# Reading a nanobody interface on a GDSL-like lipase

The target is a GDSL-like lipase/acylhydrolase family protein from Bacillota, possibly a single domain of it. The binder is a 126-residue nanobody.

Target sequence: MMQLRTKTIVCFGDSNTWGYDAKTELRFDDQTRWTGLLATYLDSSYRVVEEGLSGRTSVCEDPLFEGLSGLSYLHPCLMSHSPLDLVIIMLGTNDTKARFGLTSYNIAQGIVRLAKKARGTVSGIGGRSPEVLVIAPPPIGEKYTKLQ

Starting nanobody: QVQLVESGGGLVQAGGSLRLSCAASGRTSSIISVGWFRQAPGKEREIVGAILWPIDLTYYADSVRGRVTISRDYAQNTVYLQMNSLKPEDTAVYYCAAAVTLRGGLIPKQDQYRYWGQGTQVTVSS

Predicted complex (target, then binder):
């Protein structure tokens, strides 16, 4: 068996990460959704962990649906998958829902707060925190493409 | 306020190798990706490959896959493009570019690269 260390990437997001196909109302298969394509593109030294939840926001609790705040779940998510090397955060789409009343500046502040929490969560190897990569979500209605 | 300077271009025989350098200065902590692009005479600029700064995740265009490697020197904020088995069709001006945000995916599109170097000429003779 090879002794090379497997690097773990957690993809933390919403339906854009879960792979919701609005045309069929089903999940895109792993050859279509970006997390699956990423796993295919990366070699066996990487493990991609999918943590997409339809409806997830960056920081707001949703008064209509339980468990959708990214901020509330991030710690248990990262610790459950520790040790990990990278957290990819793609959120913000659901933060725009009218019931939250957030400006684009407020949403950016929430994403920054979430990213800071991820950087401060000791879930890496050797007592380190993971690298954090923030991706702005695609425009509403745009089909999610490969690693784009 | 990111400045990029390419170097290492020149004339090389087909089958040869060349290493290009992209030295970044200024607000380099804001860089999320460095991409290498090329433009041959009469053609549109095209991506050669890119690296995501935090974990050195690399992407290569199909036309160069297996012949190029992108790497990074963290201490000098420098990104390299190692090109091997060069062909005359690789003749182009090569640019490095930096993106400071990502939208819609891990590999930024050309229009998401905010900062560009001046370019360095690579000429591959047959």
């Amino acid at each position: 068996m090879m002794q090379l260390r497997t690097k773990t990437i957690v993809c933390f997001g919403d339906s854009n990460t879960w792979g919701y196909d609005a045309k069929t109302e089903l999940r895109f298969d792993d050859q279509t959704r970006w997390t699956g394509l990423l796993a295919t593109y990366l070699d066996s030294s990487y493990r991609v962990v999918e943590e997409g939840l339809s409806g997830r926001t960056s920081v707001c609790e949703d008064p209509l649906f339980e468990g959708l705040s990214g901020l509330s779940y991030l710690h248990p998510c990262l610790m459950s998958h520790s040790p990990l090397d990278l957290v990819i955060i793609m959120l913000g789409t659901n933060d725009t829902k009218a019931r939250f009343g957030l400006t684009s500046y407020n949403i950016a502040q929430g994403i920054v707060r979430l990213a800071k929490k991820a950087r401060g969560t000791v879930s890496g190897i050797g007592g380190r925190s993971p690298e954090v990569l923030v991706i702005a979500p695609p425009p509403i209605g745009e089909k999610y493409t490969k690693l784009q | 306020q990111v400045q990029l300077v390419e170097s290492g271009g020149g004339l090389v025989q087909a089958g040869g190798s060349l290493r290009l350098s992209c030295a970044a200065s200024g607000r380099t902590s804001s860089i999320i990706s460095v991409g290498w692009f090329r433009q041959a005479p009469g053609k549109e600029r095209e991506i050669v490959g890119a690296i995501l700064w935090p974990i050195d995740l690399t992407y290569y265009a199909d036309s160069v896959r297996g012949r190029v490697t992108i790497s990074r020197d963290y201490a000098q904020n420098t990104v390299y493009l190692q090109m091997n088995s060069l062909k005359p069709e690789d003749t182009a001006v090569y640019y490095c570019a930096a993106a400071v945000t990502l939208r819609g995916g891990l590999i930024p599109k050309q229009d998401q690269y905010r900062y560009w170097g001046q370019g360095t000429q690579v000429t591959v003779s047959s």

The target's site comprises a helical stretch from Trp34 to Tyr41, neighbouring strands bearing Leu86, Ile88, Glu131, Leu133 and Ile135, and loop residues including Leu42 and Ala136. The starting nanobody meets it through CDR2 and CDR3. Numbering is sequential along each chain and follows no antibody scheme.

All structures and effects here are computed predictions, judged at the interface, and none is measured. Each design is compared with the baseline, the best design up to that point.

## 1. Ile32Phe

What does an aromatic ring do at this CDR1 position?

Prediction: It is expected to hurt. Ile32 only grazes the target's Leu133, whereas phenylalanine rests against it. However, the pose shifts and the binder's Thr58 loses its backbone hydrogen bond to the target's Tyr41, which may outweigh the added packing.

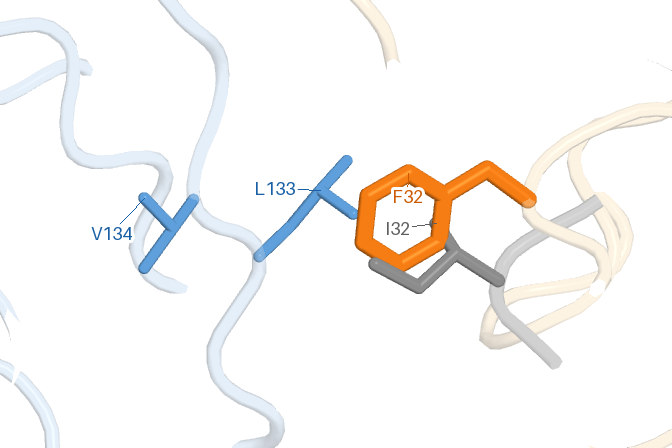
Ile32Phe near target Leu133 and Val134, with the old side chain gray, the new one orange and target residues blue. Here and below, any dashes link polar atoms that lie close in one sampled model; the text goes by what most predictions agree on, which may be fewer bonds.

## 2. Gly105Leu

What happens when this CDR3 glycine gains a side chain?

Prediction: The modelled interface deteriorates sharply. Gly105 lightly brushes the target's Ile135, Tyr144, Leu147 and Gln148. With leucine, no reliable pose emerges, perhaps because the loop needs glycine's small size or flexibility.

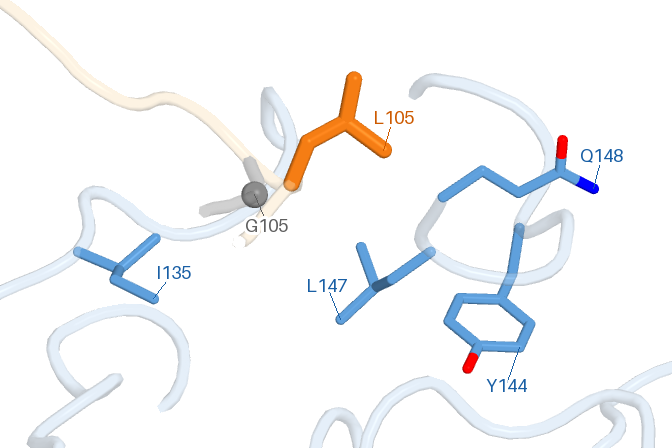
Gly105Leu with target Ile135, Tyr144, Leu147 and Gln148.

## 3. Gly104Glu

How does glutamate fare one position earlier?

Prediction: It scores below the baseline. Gly104 forms a backbone-to-backbone hydrogen bond with the target's Ala136, while the variant cannot be placed with confidence. A bulky, charged side chain may disturb that close approach.

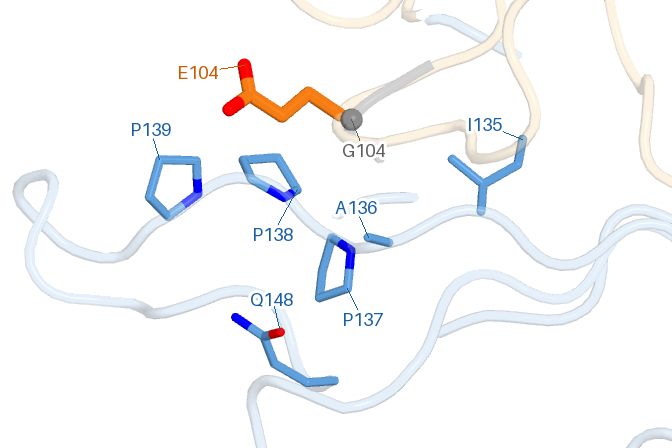
Gly104Glu with target Ile135 through Pro139 and Gln148.

## 4. Leu57Arg

What does a positive charge do in CDR2?

Prediction: The modelled interaction gets much weaker. Leu57 lies against the target's Leu42, and arginine leaves the pose uncertain. Burying a charge beside leucine is probably costly.

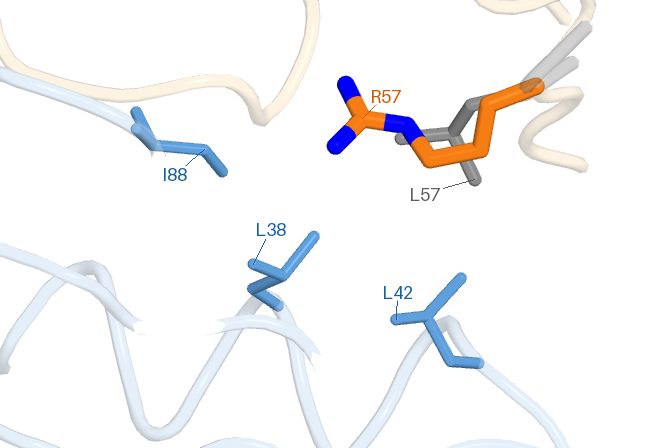
Leu57Arg with target Leu38, Leu42 and Ile88.

## 5. Leu102Ile

What comes of moving a side-chain branch in CDR3?

Prediction: The modelled interface improves, and Leu102Ile joins the baseline. Isoleucine gives up leucine's contact with the target's Leu133 but keeps the Ile135 contact and the backbone bond to Ala136. The binder's Leu106 leaves target Ile88 and gains a backbone hydrogen bond to Tyr144. Branching nearer the backbone may favor the extended shape that pairs with Ala136.

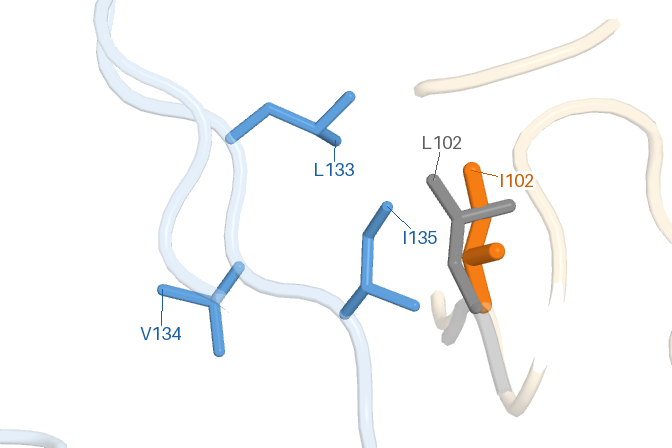
Leu102Ile with target Leu133, Val134 and Ile135.

## 6. Leu57Met

How does a longer, flexible nonpolar chain compare at 57?

Prediction: Methionine is expected to hurt. It keeps the target's Leu42 and also reaches Leu38 and Tyr41, but the binder's Leu106 loses its bond to Tyr144. Touching more residues need not mean fitting better.

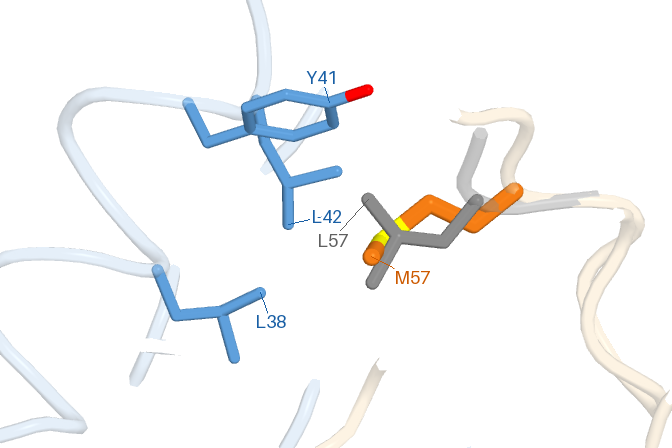
Leu57Met with target Leu38, Tyr41 and Leu42.

## 7. Leu57Lys

What about lysine in the same place?

Prediction: It scores far below the baseline. The leucine contact with target Leu42 gives way to an uncertain pose. As with arginine, positive charge seems ill suited to this nonpolar patch.

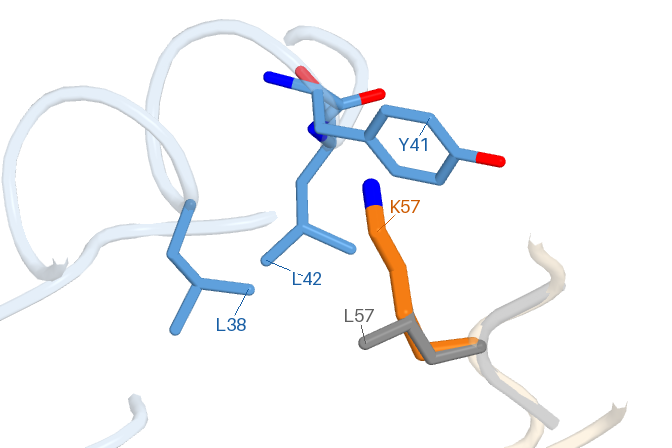
Leu57Lys laid onto the earlier design's pose, with target Leu38, Tyr41 and Leu42.

## 8. Tyr59Leu

What follows when this CDR2 tyrosine becomes leucine?

Prediction: The modelled interaction gets much stronger, and Tyr59Leu is carried forward. Tyrosine made a backbone hydrogen bond to the target's Tyr41, whereas leucine nestles among Leu38, Tyr41 and Leu42.

The pose shifts. The binder's Leu57 reaches Tyr46, its Tyr60 pairs backbone to backbone with Tyr41, and its Arg65 bonds to the backbone of Thr40. Binder Thr58 loses its bond to Tyr41, and Leu106 its bonds to Tyr144 and Leu147. Leucine plausibly lets the nanobody settle better against the helix.

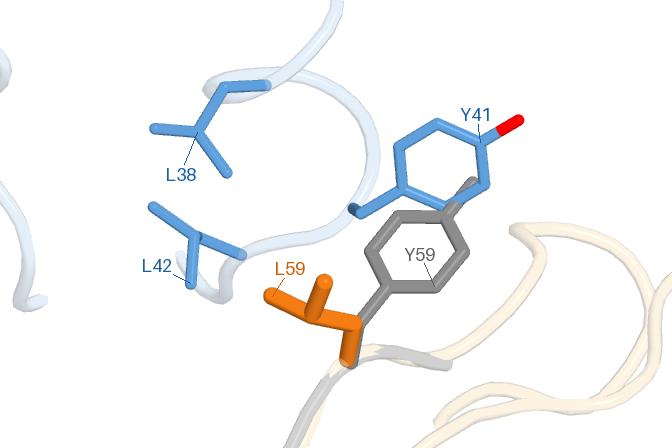
Tyr59Leu with target Leu38, Tyr41 and Leu42, the old binder laid onto the new pose.

## 9. Leu106Trp

What does a large ring do at this CDR3 position?

Prediction: The modelled interface deteriorates greatly. Leu106 spans the target's Trp34, Leu38 and Leu133, and tryptophan trades Leu133 for Leu37. The pose moves, bringing new contacts with target Lys146 and Leu147, but binder Leu59 loses Leu38 and Leu42, and Tyr60 loses its bond to Tyr41. The ring is probably too bulky.

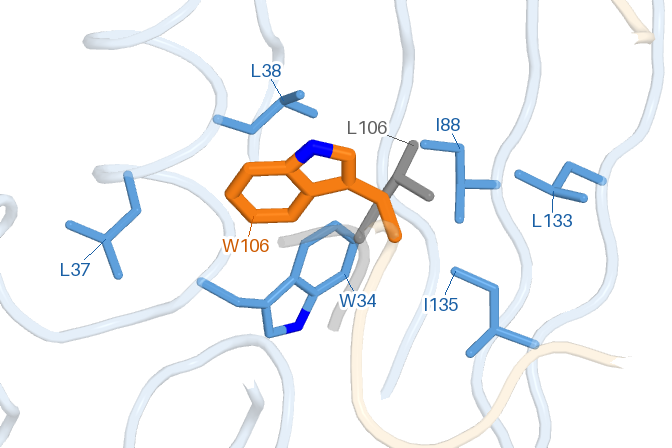
Leu106Trp with target Trp34, Leu37, Leu38, Ile88, Leu133 and Ile135.

## 10. Leu106Gly

And what if that side chain is removed?

Prediction: This is expected to hurt badly. Glycine has no side chain to offer the target's Trp34, Leu38 and Leu133, and no dependable pose is found. Together with tryptophan, this suggests a need for a medium-sized hydrophobic anchor.

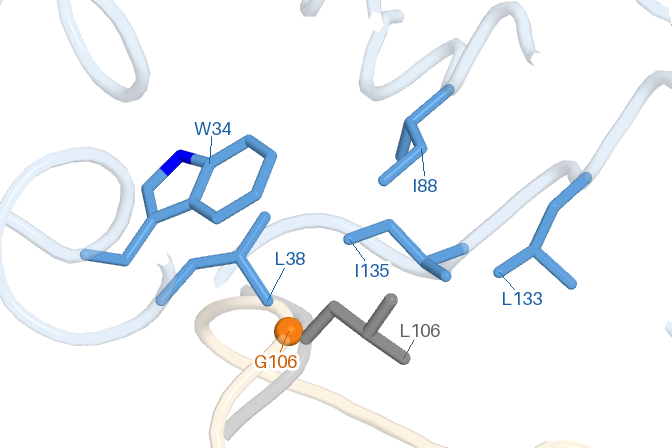
Leu106Gly with target Trp34, Leu38, Ile88, Leu133 and Ile135.

## 11. Gly105Phe

How does phenylalanine fare at 105?

Prediction: It scores below the baseline. In the current pose, glycine skims the target's Trp34, Met90 and Ile135. The ring contacts Asn16, Trp34, Met90, Pro138, Lys143, Tyr144 and Leu147. These gains do not explain the decline, though strain in the loop might.

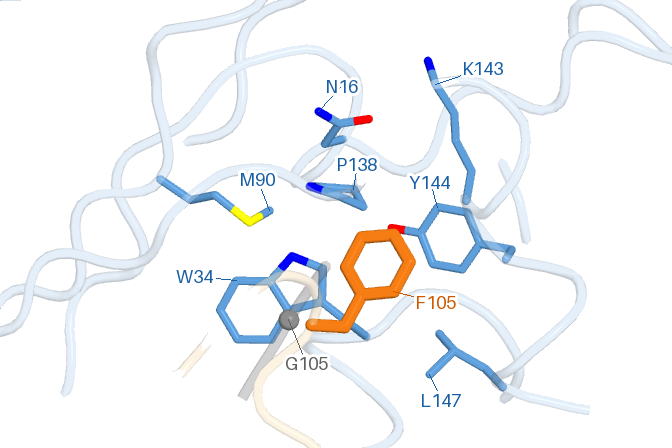
Gly105Phe with target Asn16, Trp34, Met90, Pro138, Lys143, Tyr144 and Leu147.

## 12. Ile107Asp

What does a negative charge do at this CDR3 position?

Prediction: The modelled interaction is about unchanged, and the baseline keeps isoleucine. Both side chains touch the target's Trp34 and Leu37. The position may be exposed enough for the charge to remain in water.

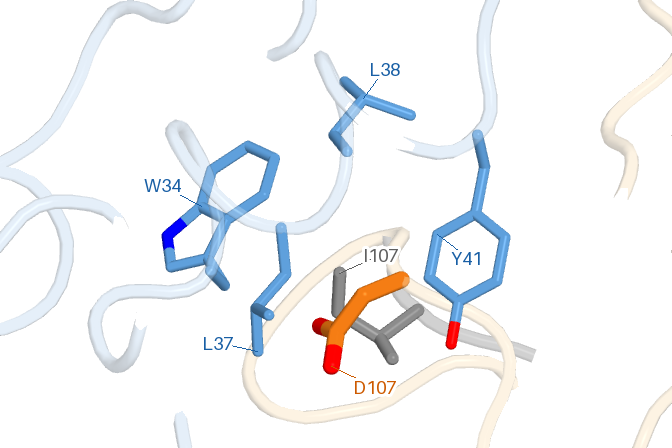
Ile107Asp with target Trp34, Leu37, Leu38 and Tyr41.

## 13. Gly105Met

What does a flexible side chain do at 105?

Prediction: The modelled interaction gets far weaker. Glycine's faint contacts give way to methionine lying against the target's Trp34, while binder Leu106 gains Ile135. The contacts do not account for the drop, but leucine, phenylalanine and methionine all trail glycine, suggesting a backbone or size constraint.

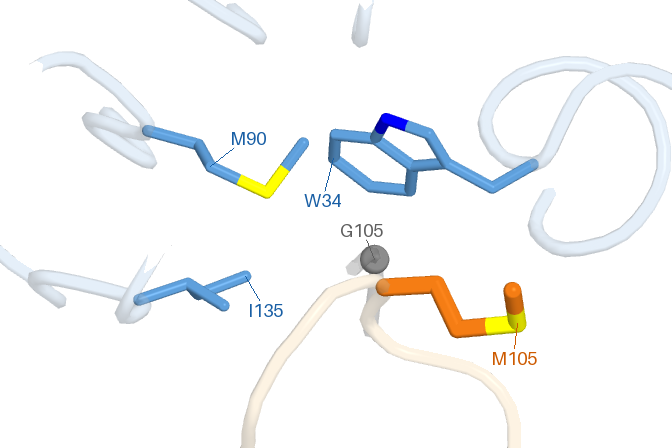
Gly105Met with target Trp34, Met90 and Ile135.

## 14. Ile55Asp

How does aspartate fare at this CDR2 position?

Prediction: It scores far below the baseline. Ile55 leans on the target's Leu86 and Glu131, and the variant has no trustworthy pose. Aspartate likely sacrifices nonpolar contact while repelling the glutamate.

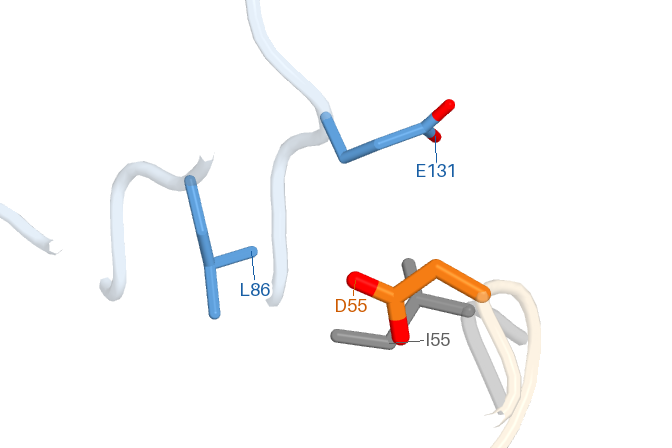
Ile55Asp laid onto the earlier design's pose, with target Leu86 and Glu131.

## 15. Ile102Asp

And aspartate at 102, in CDR3?

Prediction: The modelled interface deteriorates severely. Isoleucine covers the target's Ile135 and bonds through its backbone to Ala136, but with aspartate the placement is uncertain. A charge probably suits this hydrophobic strand poorly.

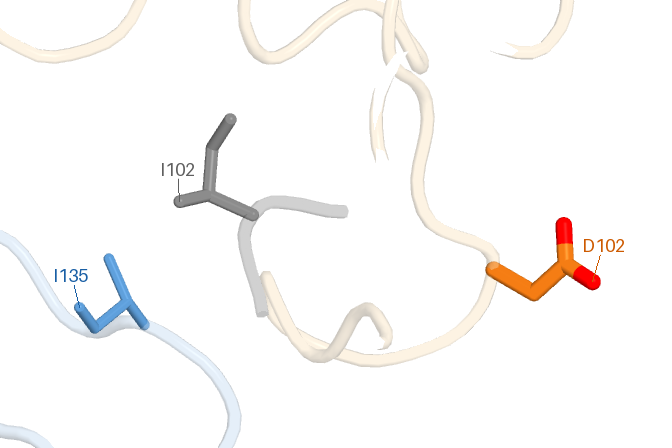
Ile102Asp laid onto the earlier design's pose, with target Ile135.

## 16. Ser33Leu

What does a larger, nonpolar residue do at this CDR1 position?

Prediction: It is expected to help, and Ser33Leu enters the baseline. Neither serine nor leucine touches the target consistently. The binder's Leu52 gains target Leu133, while Ile55 loses Leu86 and Leu106 loses Trp34. The benefit appears indirect, perhaps through support of the neighbouring loops.

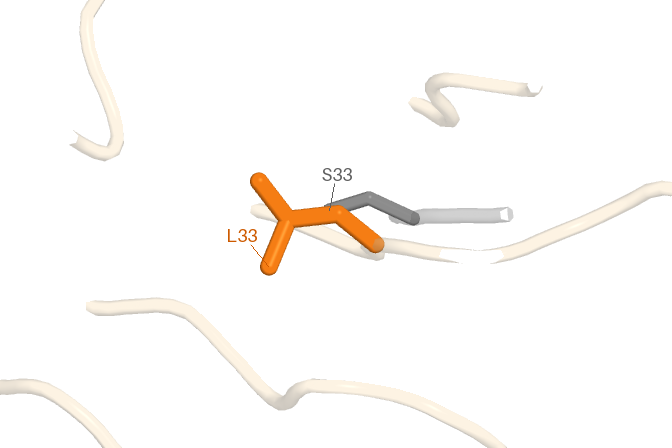
Ser33Leu, with no target residue close enough to be drawn.

## 17. Leu59Tyr

What happens if tyrosine returns to 59 in this new setting?

Prediction: The modelled interaction gets much weaker. Leucine touches the target's Tyr41 and Leu42, and tyrosine keeps only Tyr41. Binder Ile55 regains Leu86, but Ile107 loses Leu38. Again, the ring seems a poorer fit at the helix end.

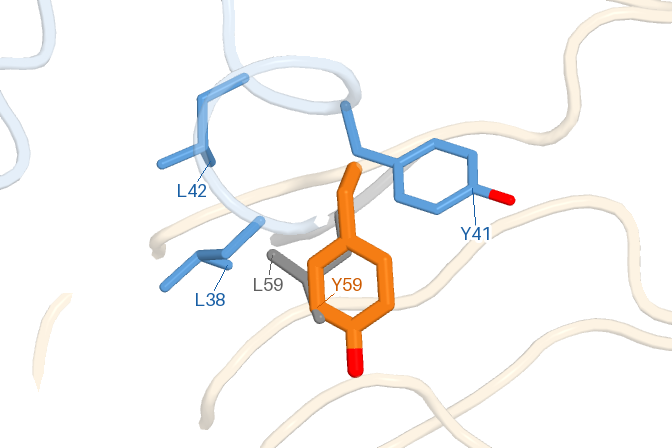
Leu59Tyr with target Leu38, Tyr41 and Leu42.

## 18. Leu59Val

How does a shorter branched side chain compare there?

Prediction: Valine scores far below the baseline. Like leucine, it touches the target's Tyr41 and Leu42. Binder Ile55 regains Leu86 and Leu106 regains Trp34, while Ile107 loses Leu38. These contacts hardly explain so large a drop, though valine may be too short to fill the space.

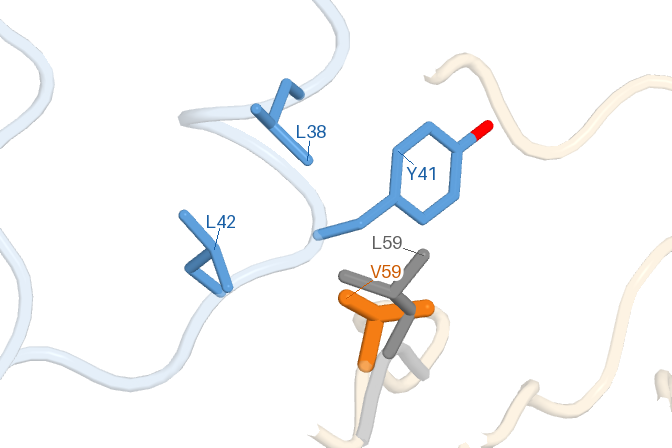
Leu59Val with target Leu38, Tyr41 and Leu42.

## What this target wants

The best design is Ser33Leu/Tyr59Leu/Leu102Ile. It scores far above the start, and its interface is predicted with confidence.

Final nanobody: QVQLVESGGGLVQAGGSLRLSCAASGRTSSIILVGWFRQAPGKEREIVGAILWPIDLTLYADSVRGRVTISRDYAQNTVYLQMNSLKPEDTAVYYCAAAVTIRGGLIPKQDQYRYWGQGTQVTVSS

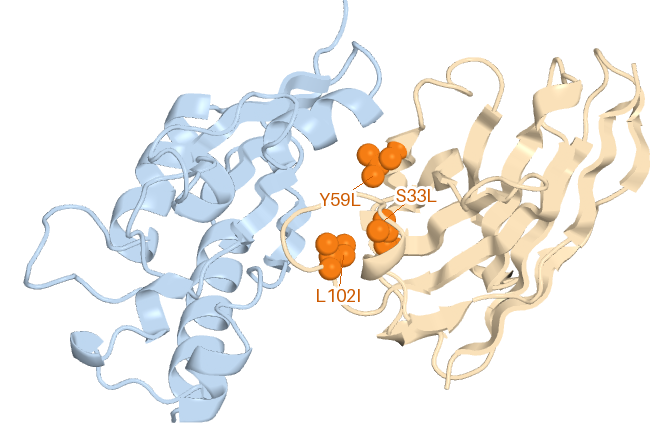
The final complex, with the target pale blue, the binder pale orange and the changed side chains as orange spheres.

The predictions favor aliphatic side chains of the right size, supported by backbone hydrogen bonds. In CDR2, they favor leucine at 57 and 59, against the target's Tyr41, Leu42 and Tyr46, and isoleucine at 55, beside Glu131. Binder Leu52 meets Leu133, apparently helped by leucine at 33. Framework residues Tyr60 and Arg65 bond to the target backbone at Tyr41 and Thr40.

In CDR3, they favor isoleucine at 102 over the target's Ile135, glycine at 104 and 105, and leucine at 106 against Leu38, Ile88 and Leu133. The backbones of binder Ile102 and Gly104 pair with Ala136, while Arg103 bonds to the backbone of Pro137. Position 107 lies along the target helix and tolerated aspartate where tested.

The models argue against aspartate at 55 or 102, glutamate at 104, positive charge or methionine at 57, and bulk at 105. They also disfavor phenylalanine at 32, tyrosine or valine at 59, and tryptophan or glycine at 106. On this surface, predicted fit matters more than how many residues a side chain reaches.